# Antibody mutations at the surface of a MarR family regulator

A lysine at the end of a helix, followed directly by two acidic loop residues, marks the site examined here. The target is a MarR family winged helix-turn-helix transcriptional regulator from Phyllobacteriaceae, possibly a single domain of it, and the binder is an antibody Fv. All structures and binding outcomes were computed, and none was measured.

Target sequence: MENQLGQLSKAIAFLAEFRKLDSEMQMQTALIFLLIAKDEGCSVRDLEQLTGLTSASCSRNVAALSDVGRKGNPGHNLVAVKVDADDRRQRNLFLTTKGRAVLASALEGFRNAD

Starting Fv: VH: QVQLQESGAEVMKPGASVKISCKATGYSLATSSIEWVKQRPGHGLEWIGEIWSLYRLIYYNEKFKGKATFTADTSSNTAYMQLSSLTSEDSAVYYCARMFKGRSYWGQGTTLTVSS VL: DIELTQSPATLSVTPGDSVSLSCRASQSVQGFLHWYQQKSHESPRLLIKYATLSISGIPSRFSGSGSGTDFTLSINSVETEDFGMYFCQQEFAYPETFGGGTKLEIK

In silico complex, binder last:
Amino acid sequence: MENQLGQLSKAIAFLAEFRKLDSEMQMQTALIFLLIAKDEGCSVRDLEQLTGLTSASCSRNVAALSDVGRKGNPGHNLVAVKVDADDRRQRNLFLTTKGRAVLASALEGFRNAD
Amino acid sequence: QVQLQESGAEVMKPGASVKISCKATGYSLATSSIEWVKQRPGHGLEWIGEIWSLYRLIYYNEKFKGKATFTADTSSNTAYMQLSSLTSEDSAVYYCARMFKGRSYWGQGTTLTVSS
Amino acid sequence: DIELTQSPATLSVTPGDSVSLSCRASQSVQGFLHWYQQKSHESPRLLIKYATLSISGIPSRFSGSGSGTDFTLSINSVETEDFGMYFCQQEFAYPETFGGGTKLEIK
Repeated sequence: MENQLGQLSKAIAFLAEFRKLDSEMQMQTALIFLLIAKDEGCSVRDLEQLTGLTSASCSRNVAALSDVGRKGNPGHNLVAVKVDADDRRQRNLFLTTKGRAVLASALEGFRNAD
Repeated sequence: QVQLQESGAEVMKPGASVKISCKATGYSLATSSIEWVKQRPGHGLEWIGEIWSLYRLIYYNEKFKGKATFTADTSSNTAYMQLSSLTSEDSAVYYCARMFKGRSYWGQGTTLTVSS
Repeated sequence: DIELTQSPATLSVTPGDSVSLSCRASQSVQGFLHWYQQKSHESPRLLIKYATLSISGIPSRFSGSGSGTDFTLSINSVETEDFGMYFCQQEFAYPETFGGGTKLEIK
């Protein structure tokens, strides 16, 4: 695409959607959200291996994205955490309706279908 | 129970068009993407592209631009791929596919035969 | 396009052998590589996602390793049901691409 200013505007708008939720949102929190969106039903263990984050860091980011939150701050309710049917220690991750709406808004500038 | 069910085999003449369907059950196409893959003996697997209808995103492999057209009907939970201006090179098995819950789901494949 | 080169093209083994199948990418795909099995007249089945991650319901004798450009699918103690075609797929860059496959056959 030859219009670099238009592409930068799309990237800025993308980031702005996450800043509406938390003006200081960490990049790894947004990254984890996107990885879950890409592979809904993935486990927290999958995210640890894919991102290289510690178990504690991954859990904090998932909590921030869920309805649980952390350290007195409410979560964003973008991700639902469900216990795996076969391994009760495993958590499987899905987007909520709000999560899908947020992602749709973030991707608006990139849409190319009606 | 997640399942992708494709339409049945087709025999077509050169120059015609065909529309292959991929009906999803057990999850909603409104919130997910569908990929389309071509398989010919001796040519392996070729990625045709994907559609993410909720986000209004479609990507076509450049090799298939003008050949393939993706649509989706969220009310029937069905994705479609239309192939136009058919030639013998389009004879293949066509799959729709989706990754969901840490697994991949594939349609059973639609065999297309283009012969004069 | 990112080319995926699988080797060997054919691997003849006896049940009980352990084998490794190679997939090499023409440029880095980081960890965005998947392994599939396809038996005759069947749709592909996902064995390993993101290079190394196991899939529920896939036997533990299948494992994946590698990142970047060099990837390996290992089958520890091949069983008769494992014979068929194996493909790698990258989804790091558009267009997504598949390797040419490795045929695993009985010796």

Numbering is sequential along each chain and follows no antibody scheme. In the starting model, the light chain faced the target's Lys38, Asp39 and the helix bearing Asp46, Gln49 and Leu50. Heavy-chain CDR-H2 lay along the target from Arg100 to Ala113, and CDR-H3 met Glu40 and Phe94. Each step mutated the current lead, initially the starting Fv, and was compared with it.

## Step 1: heavy-chain T31I and I58T

With T31I in CDR-H1 and I58T in CDR-H2, the design scored level with the current lead, and neither was kept. Ile31 rested against the target's Arg100, as threonine had. Ile58 had touched the target's Ala113 and made a backbone hydrogen bond to Asn112, whereas Thr58 only grazed Asn112. These contacts appeared dispensable, although compensating changes could not be excluded.

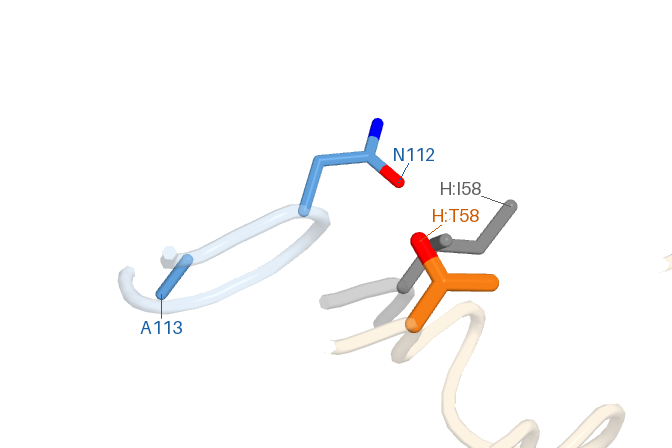
Heavy-chain I58T beside Asn112 and Ala113, with the old side chain in gray, the new one in orange and target residues in blue. These views use one predicted model apiece and draw its polar contacts as dashes; the text follows the consensus of the predictions, so the two can differ.

## Step 2: heavy-chain L57Y and light-chain L53W

Combining L57Y in CDR-H2 with L53W in CDR-L2 made predicted affinity far lower, and the pair was discarded. Leu57 had packed against the target's Phe110 and Arg111, and Leu53 against Asp46 and Gln49. The variant could not be placed reliably on the target. Either aromatic ring may have been too bulky for a space that held leucine.

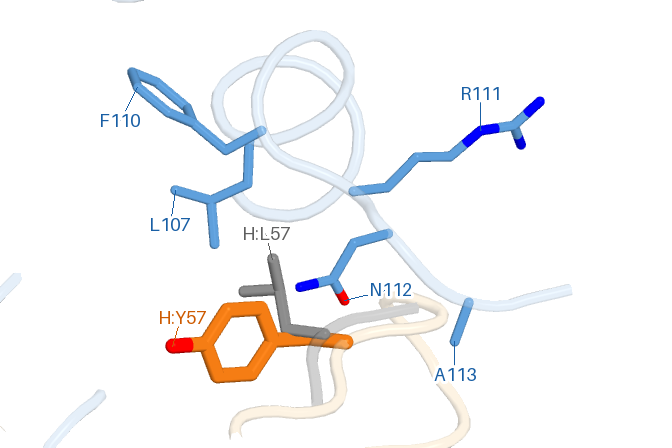
Heavy-chain L57Y, laid onto the earlier design's pose, near target Leu107, Phe110 and Arg111.

## Step 3: light-chain F32Y

F32Y in CDR-L1 left predicted affinity essentially unchanged and was not adopted. Phe32 had lain against the target's Leu35 and Lys38, while Tyr32 touched Leu50 instead. The added hydroxyl found no hydrogen-bond partner, and one nonpolar contact surface seemed to substitute for another.

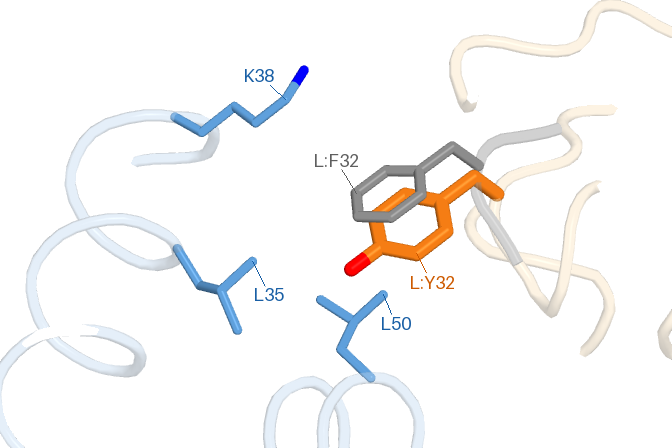
Light-chain F32Y with target Leu35, Lys38 and Leu50.

## Step 4: heavy-chain T31H

The T31H variant, in CDR-H1, scored about the same as the current lead, which stayed in place. Histidine leaned on the target's Arg100 just as threonine and isoleucine had. That such different side chains made the same contact suggested a permissive position.

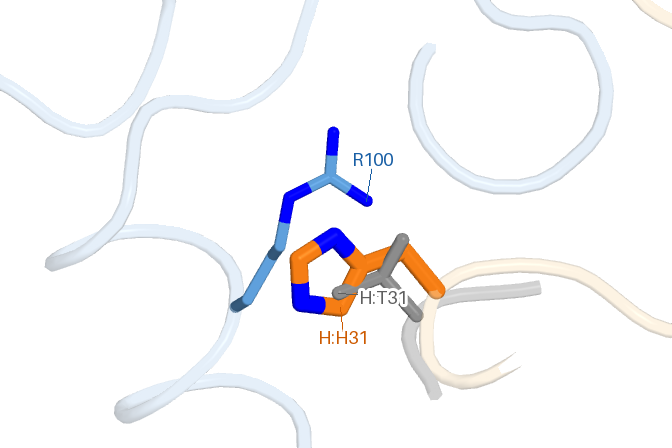
Heavy-chain T31H next to target Arg100.

## Step 5: heavy-chain L57Q and light-chain F32I

After L57Q in CDR-H2 and F32I in CDR-L1, the modelled interface deteriorated sharply, and both were dropped. No dependable binding geometry emerged. Glutamine put a polar amide where leucine had met the target's Phe110, and isoleucine removed the flat ring from beside Leu35 and Lys38. Either could have weakened nonpolar packing.

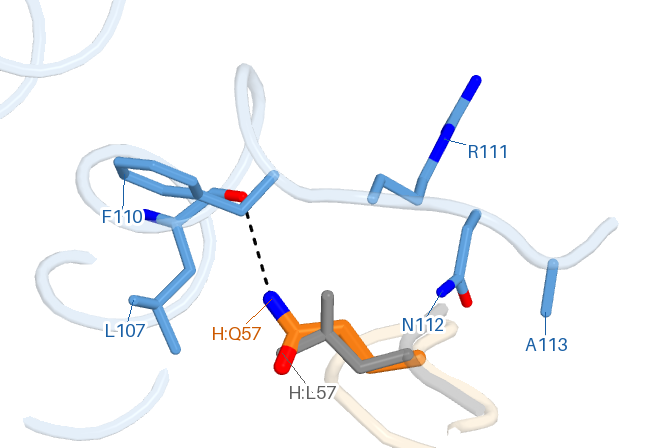
Heavy-chain L57Q near target Leu107, Phe110 and Arg111.

## Step 6: light-chain E96Y

E96Y in CDR-L3 gave higher predicted affinity, and this variant became the current lead. Glu96 had made no consistent contact, whereas Tyr96 hydrogen-bonded to the target's Lys38. The longer, rigid side chain probably delivered an acceptor where the carboxylate had not. Light-chain Tyr50 also gained a hydrogen bond to the target's Asp39, as light-chain Lys49 lost its salt bridge to that residue.

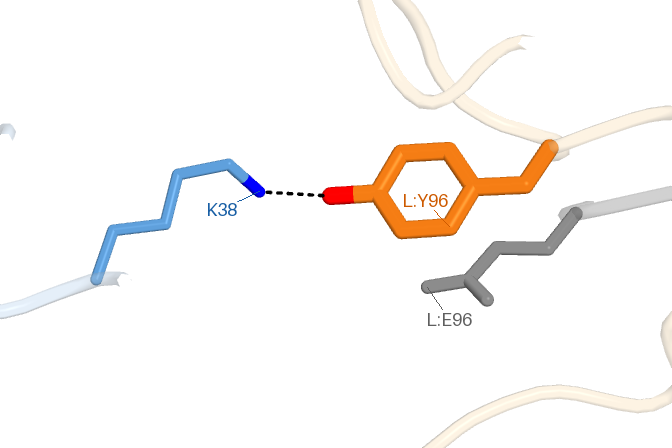
Light-chain E96Y with target Lys38.

## Step 7: light-chain Y50F

With Y50F in CDR-L2, the design scored below the current lead, so tyrosine stayed. Tyr50 had hydrogen-bonded to the target's Asp39, packed against Asp46 and Leu50, and bonded through its backbone to Gln49. Phe50 merely packed against Asp39 and Leu50. The salt bridge from light-chain Lys49 to Asp39 returned, but apparently could not make up for the missing hydroxyl.

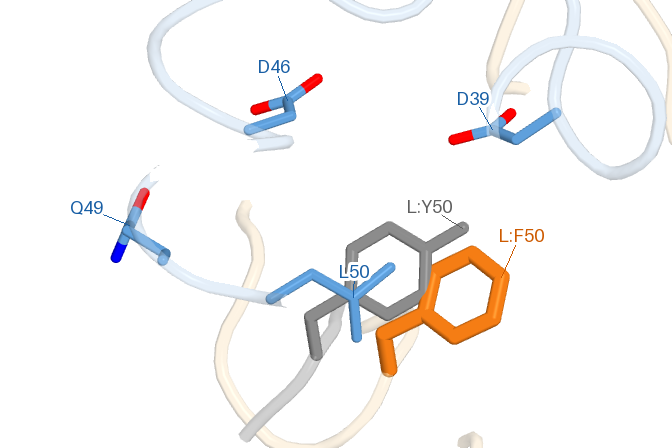
Light-chain Y50F among target Asp39, Asp46, Gln49 and Leu50.

## Step 8: heavy-chain Y55N and light-chain Y96E

Y55N in CDR-H2, together with the reversion Y96E in CDR-L3, lowered predicted affinity greatly and was not retained. The models gave no trustworthy pose. The reversion removed an acceptor for the target's Lys38, but the starting Fv had docked with Glu96, which implicated Y55N. Tyr55 had covered the target's Leu103, Ala104 and Leu107, a hydrophobic patch probably ill served by a small amide.

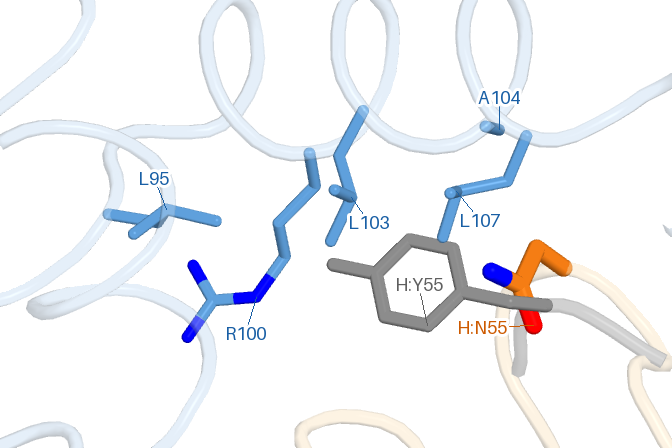
Heavy-chain Y55N near target Leu103, Ala104 and Leu107.

## Step 9: heavy-chain F100W and light-chain E91D

When F100W in CDR-H3 was paired with E91D in CDR-L3, the modelled interface improved, and both were carried forward. Phe100 had only brushed the target's Glu40, while the larger Trp100 reached Phe94. Glu91, initially salt-bridged to the target's Lys38, by now scarcely touched it, whereas Asp91 made a backbone hydrogen bond to it. Both positions became more engaged, and their contributions could not be separated.

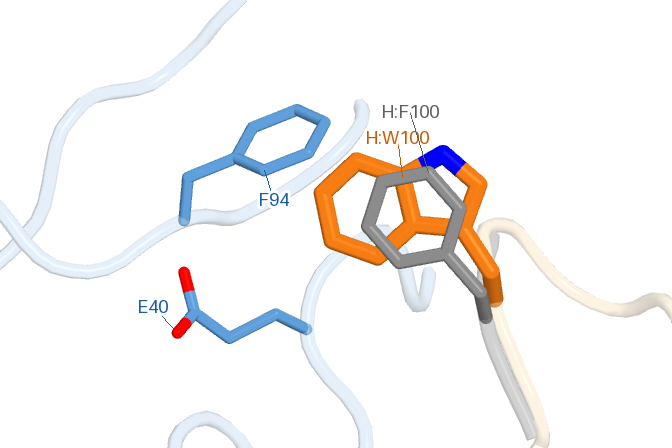
Heavy-chain F100W with target Glu40 and Phe94.

## Step 10: heavy-chain Y55Q and light-chain F32Y

The variant carrying Y55Q in CDR-H2 and F32Y in CDR-L1 scored far below the current lead and was set aside. Its placement on the target was uncertain. F32Y alone had been neutral in an earlier background, so the likelier cause was again an amide replacing the ring over the target's Leu103, Ala104 and Leu107.

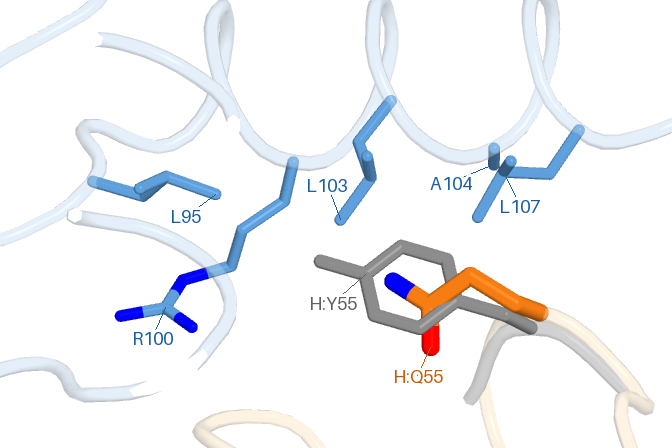
Heavy-chain Y55Q facing target Leu103, Ala104 and Leu107.

## Step 11: heavy-chain T31I and light-chain G31N

Predicted affinity with T31I in CDR-H1 and G31N in CDR-L1 was higher, making this the current lead. Heavy-chain Ile31 kept the contact with the target's Arg100. Light-chain Gly31 had only skimmed the target's Leu50, but Asn31 packed against Gln49 and hydrogen-bonded to its backbone. CDR-H3 also left the target's Phe94 and engaged Asp39, through Trp100 packing and the backbones of Lys101 and Gly102. The asparagine offered a plausible explanation, but was never tested alone.

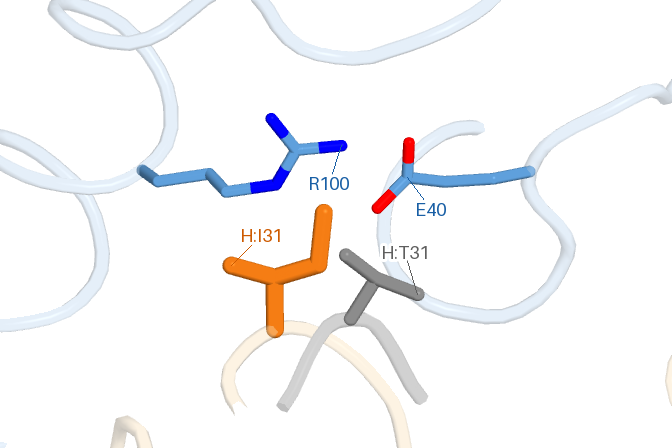
Heavy-chain T31I with target Arg100 and Glu40.

## Step 12: heavy-chain K101N and light-chain F32L

K101N in CDR-H3 plus F32L in CDR-L1 caused the modelled interface to deteriorate markedly, and neither was kept. Asn101 hydrogen-bonded to the target's Asp39 and Asp46, but heavy-chain Gly102 lost its bond to Asp39. Leu32 hardly reached the target's Leu50, where Phe32 had spanned Leu35, Lys38 and Leu50. The new polar contacts apparently did not offset the lost packing or the removal of a positive charge near acidic residues.

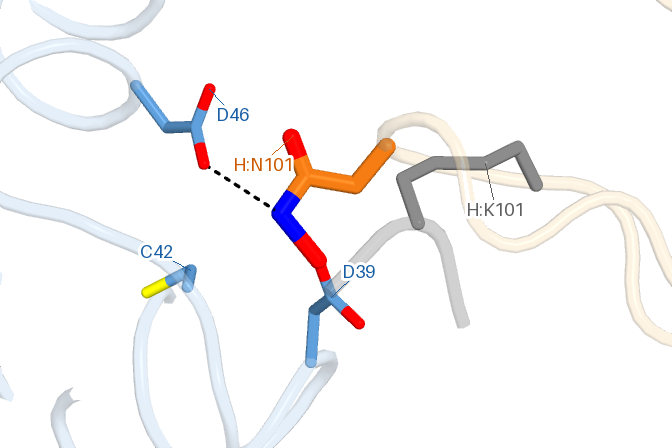
Heavy-chain K101N with target Asp39, Cys42 and Asp46.

## Step 13: light-chain Y50R and L53I

Introducing Y50R and L53I into CDR-L2 left predicted affinity much lower, and the current lead was unchanged. No convincing complex was obtained. Arginine might seem suited to the target's Asp39 and Asp46, but it could probably not reproduce the tyrosine's combined ring packing and hydrogen bonding. Branching in Ile53 may also have disturbed the fit against the target's Arg45, Asp46 and Gln49.

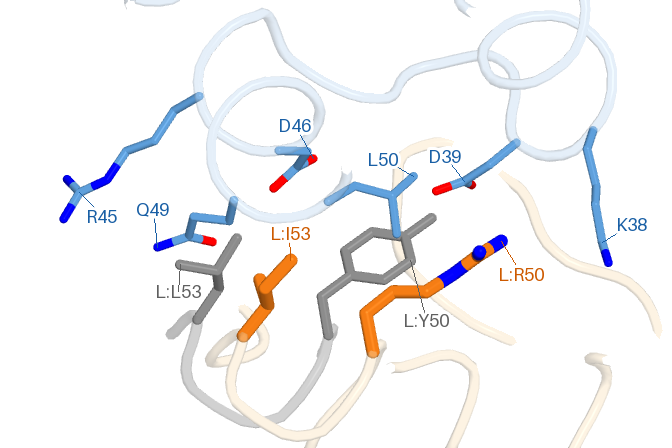
Light-chain Y50R and L53I near target Asp39, Arg45, Asp46, Gln49 and Leu50.

## Step 14: heavy-chain G102A and light-chain L53S

With G102A in CDR-H3 and L53S in CDR-L2, the design scored below the current lead and was not taken further. Ala102 preserved the backbone bond to the target's Asp39 and touched Gly41, although heavy-chain Trp100 lost contact with Asp39. Ser53 exchanged leucine's packing on the target's Arg45, Asp46 and Gln49 for a hydrogen bond to Gln49. Lost packing at either site could have been responsible.

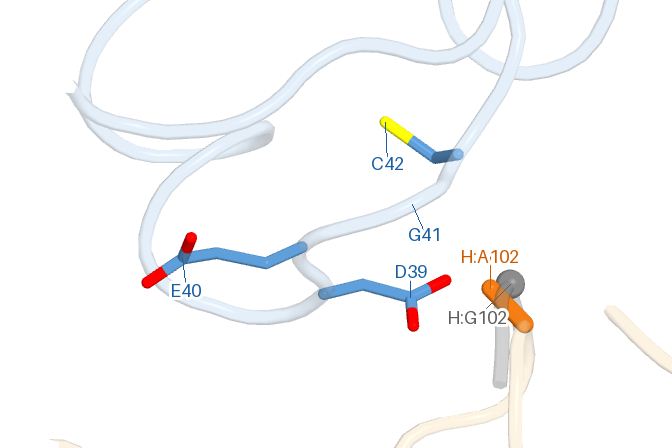
Heavy-chain G102A beside target Asp39, Glu40 and Gly41.

## Step 15: heavy-chain K101N and light-chain T52A

For K101N in CDR-H3 with T52A in CDR-L2, predicted affinity was far lower, and both were rejected. Asn101 kept the backbone bond to the target's Asp39 and touched Glu40. Ala52 lacked the hydroxyl with which threonine had bonded to the target's Gln49, and light-chain Asn31, Phe32 and Lys49 each lost some packing. Both K101N variants had fared poorly, hinting that charge mattered here, though each carried a second mutation.

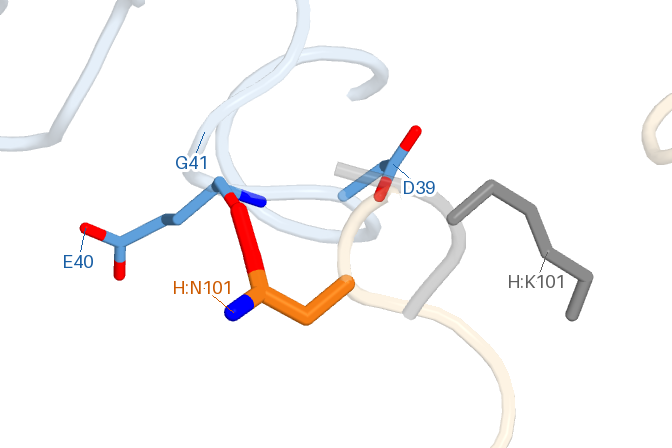
Heavy-chain K101N beside target Asp39, Glu40 and Gly41.

## Step 16: heavy-chain L54P and light-chain F32Y

Under L54P in CDR-H2 and F32Y in CDR-L1, the modelled interface deteriorated severely, and the pair was abandoned. The variant had no reliable pose. Leu54 had packed against the target's Arg100, and proline may have distorted the loop that presents Tyr55. A cost from Tyr32 beside the target's Leu35, Lys38 and Leu50 remained possible in this background.

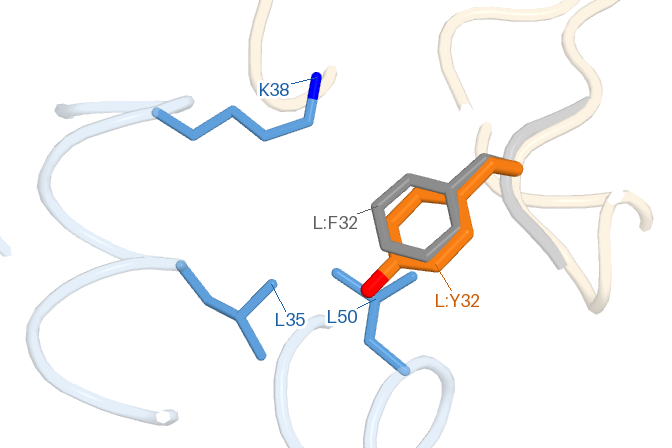
Light-chain F32Y, laid onto the earlier design's pose, with target Leu35, Lys38 and Leu50.

## The resulting design

The best design came from step 11 and carried heavy-chain T31I and F100W with light-chain G31N, E91D and E96Y. It scored far above the starting Fv, and its interface was predicted with confidence.

Final Fv: VH: QVQLQESGAEVMKPGASVKISCKATGYSLAISSIEWVKQRPGHGLEWIGEIWSLYRLIYYNEKFKGKATFTADTSSNTAYMQLSSLTSEDSAVYYCARMWKGRSYWGQGTTLTVSS VL: DIELTQSPATLSVTPGDSVSLSCRASQSVQNFLHWYQQKSHESPRLLIKYATLSISGIPSRFSGSGSGTDFTLSINSVETEDFGMYFCQQDFAYPYTFGGGTKLEIK

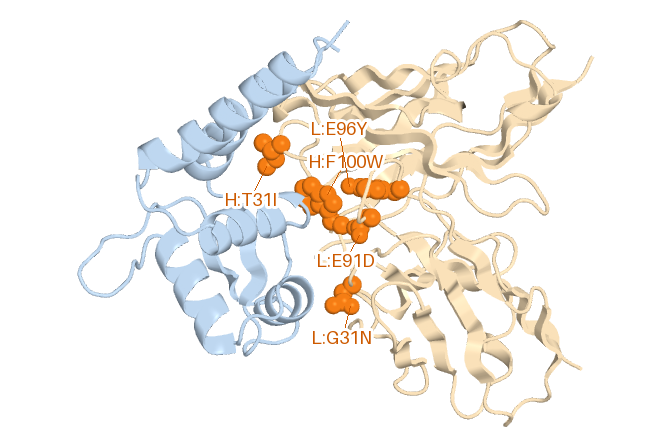
The final complex, with the target in pale blue, the binder in pale orange and side chains differing from the start as orange spheres.

## What the predictions favored

Around the target's Lys38, the predictions favored a hydrogen-bonding tyrosine at light-chain 96. In the final model, light-chain Asp91 added a salt bridge, heavy-chain Trp100 bonded to the lysine's backbone, and light-chain Phe32 packed alongside. The target's Asp39 was best met by the hydroxyl of light-chain Tyr50 and the CDR-H3 backbone, with heavy-chain Lys101 and Gly102 retained. At the target's Gln49, the favored arrangement combined small polar side chains, light-chain Asn31 and Thr52, with packing from Leu53.

On the target's hydrophobic patch, the predictions favored the ring of heavy-chain Tyr55 over Leu103, Ala104 and Leu107, and heavy-chain Leu57 against Phe110. Heavy-chain 31 tolerated varied side chains.

The clearest changes to avoid were removal of the light-chain Tyr50 hydroxyl and an amide at heavy-chain 55. Evidence from paired mutations also argued, less firmly, against aliphatic residues at light-chain 32, proline at heavy-chain 54, and replacement of heavy-chain Leu57 or Lys101 or light-chain Thr52 or Leu53.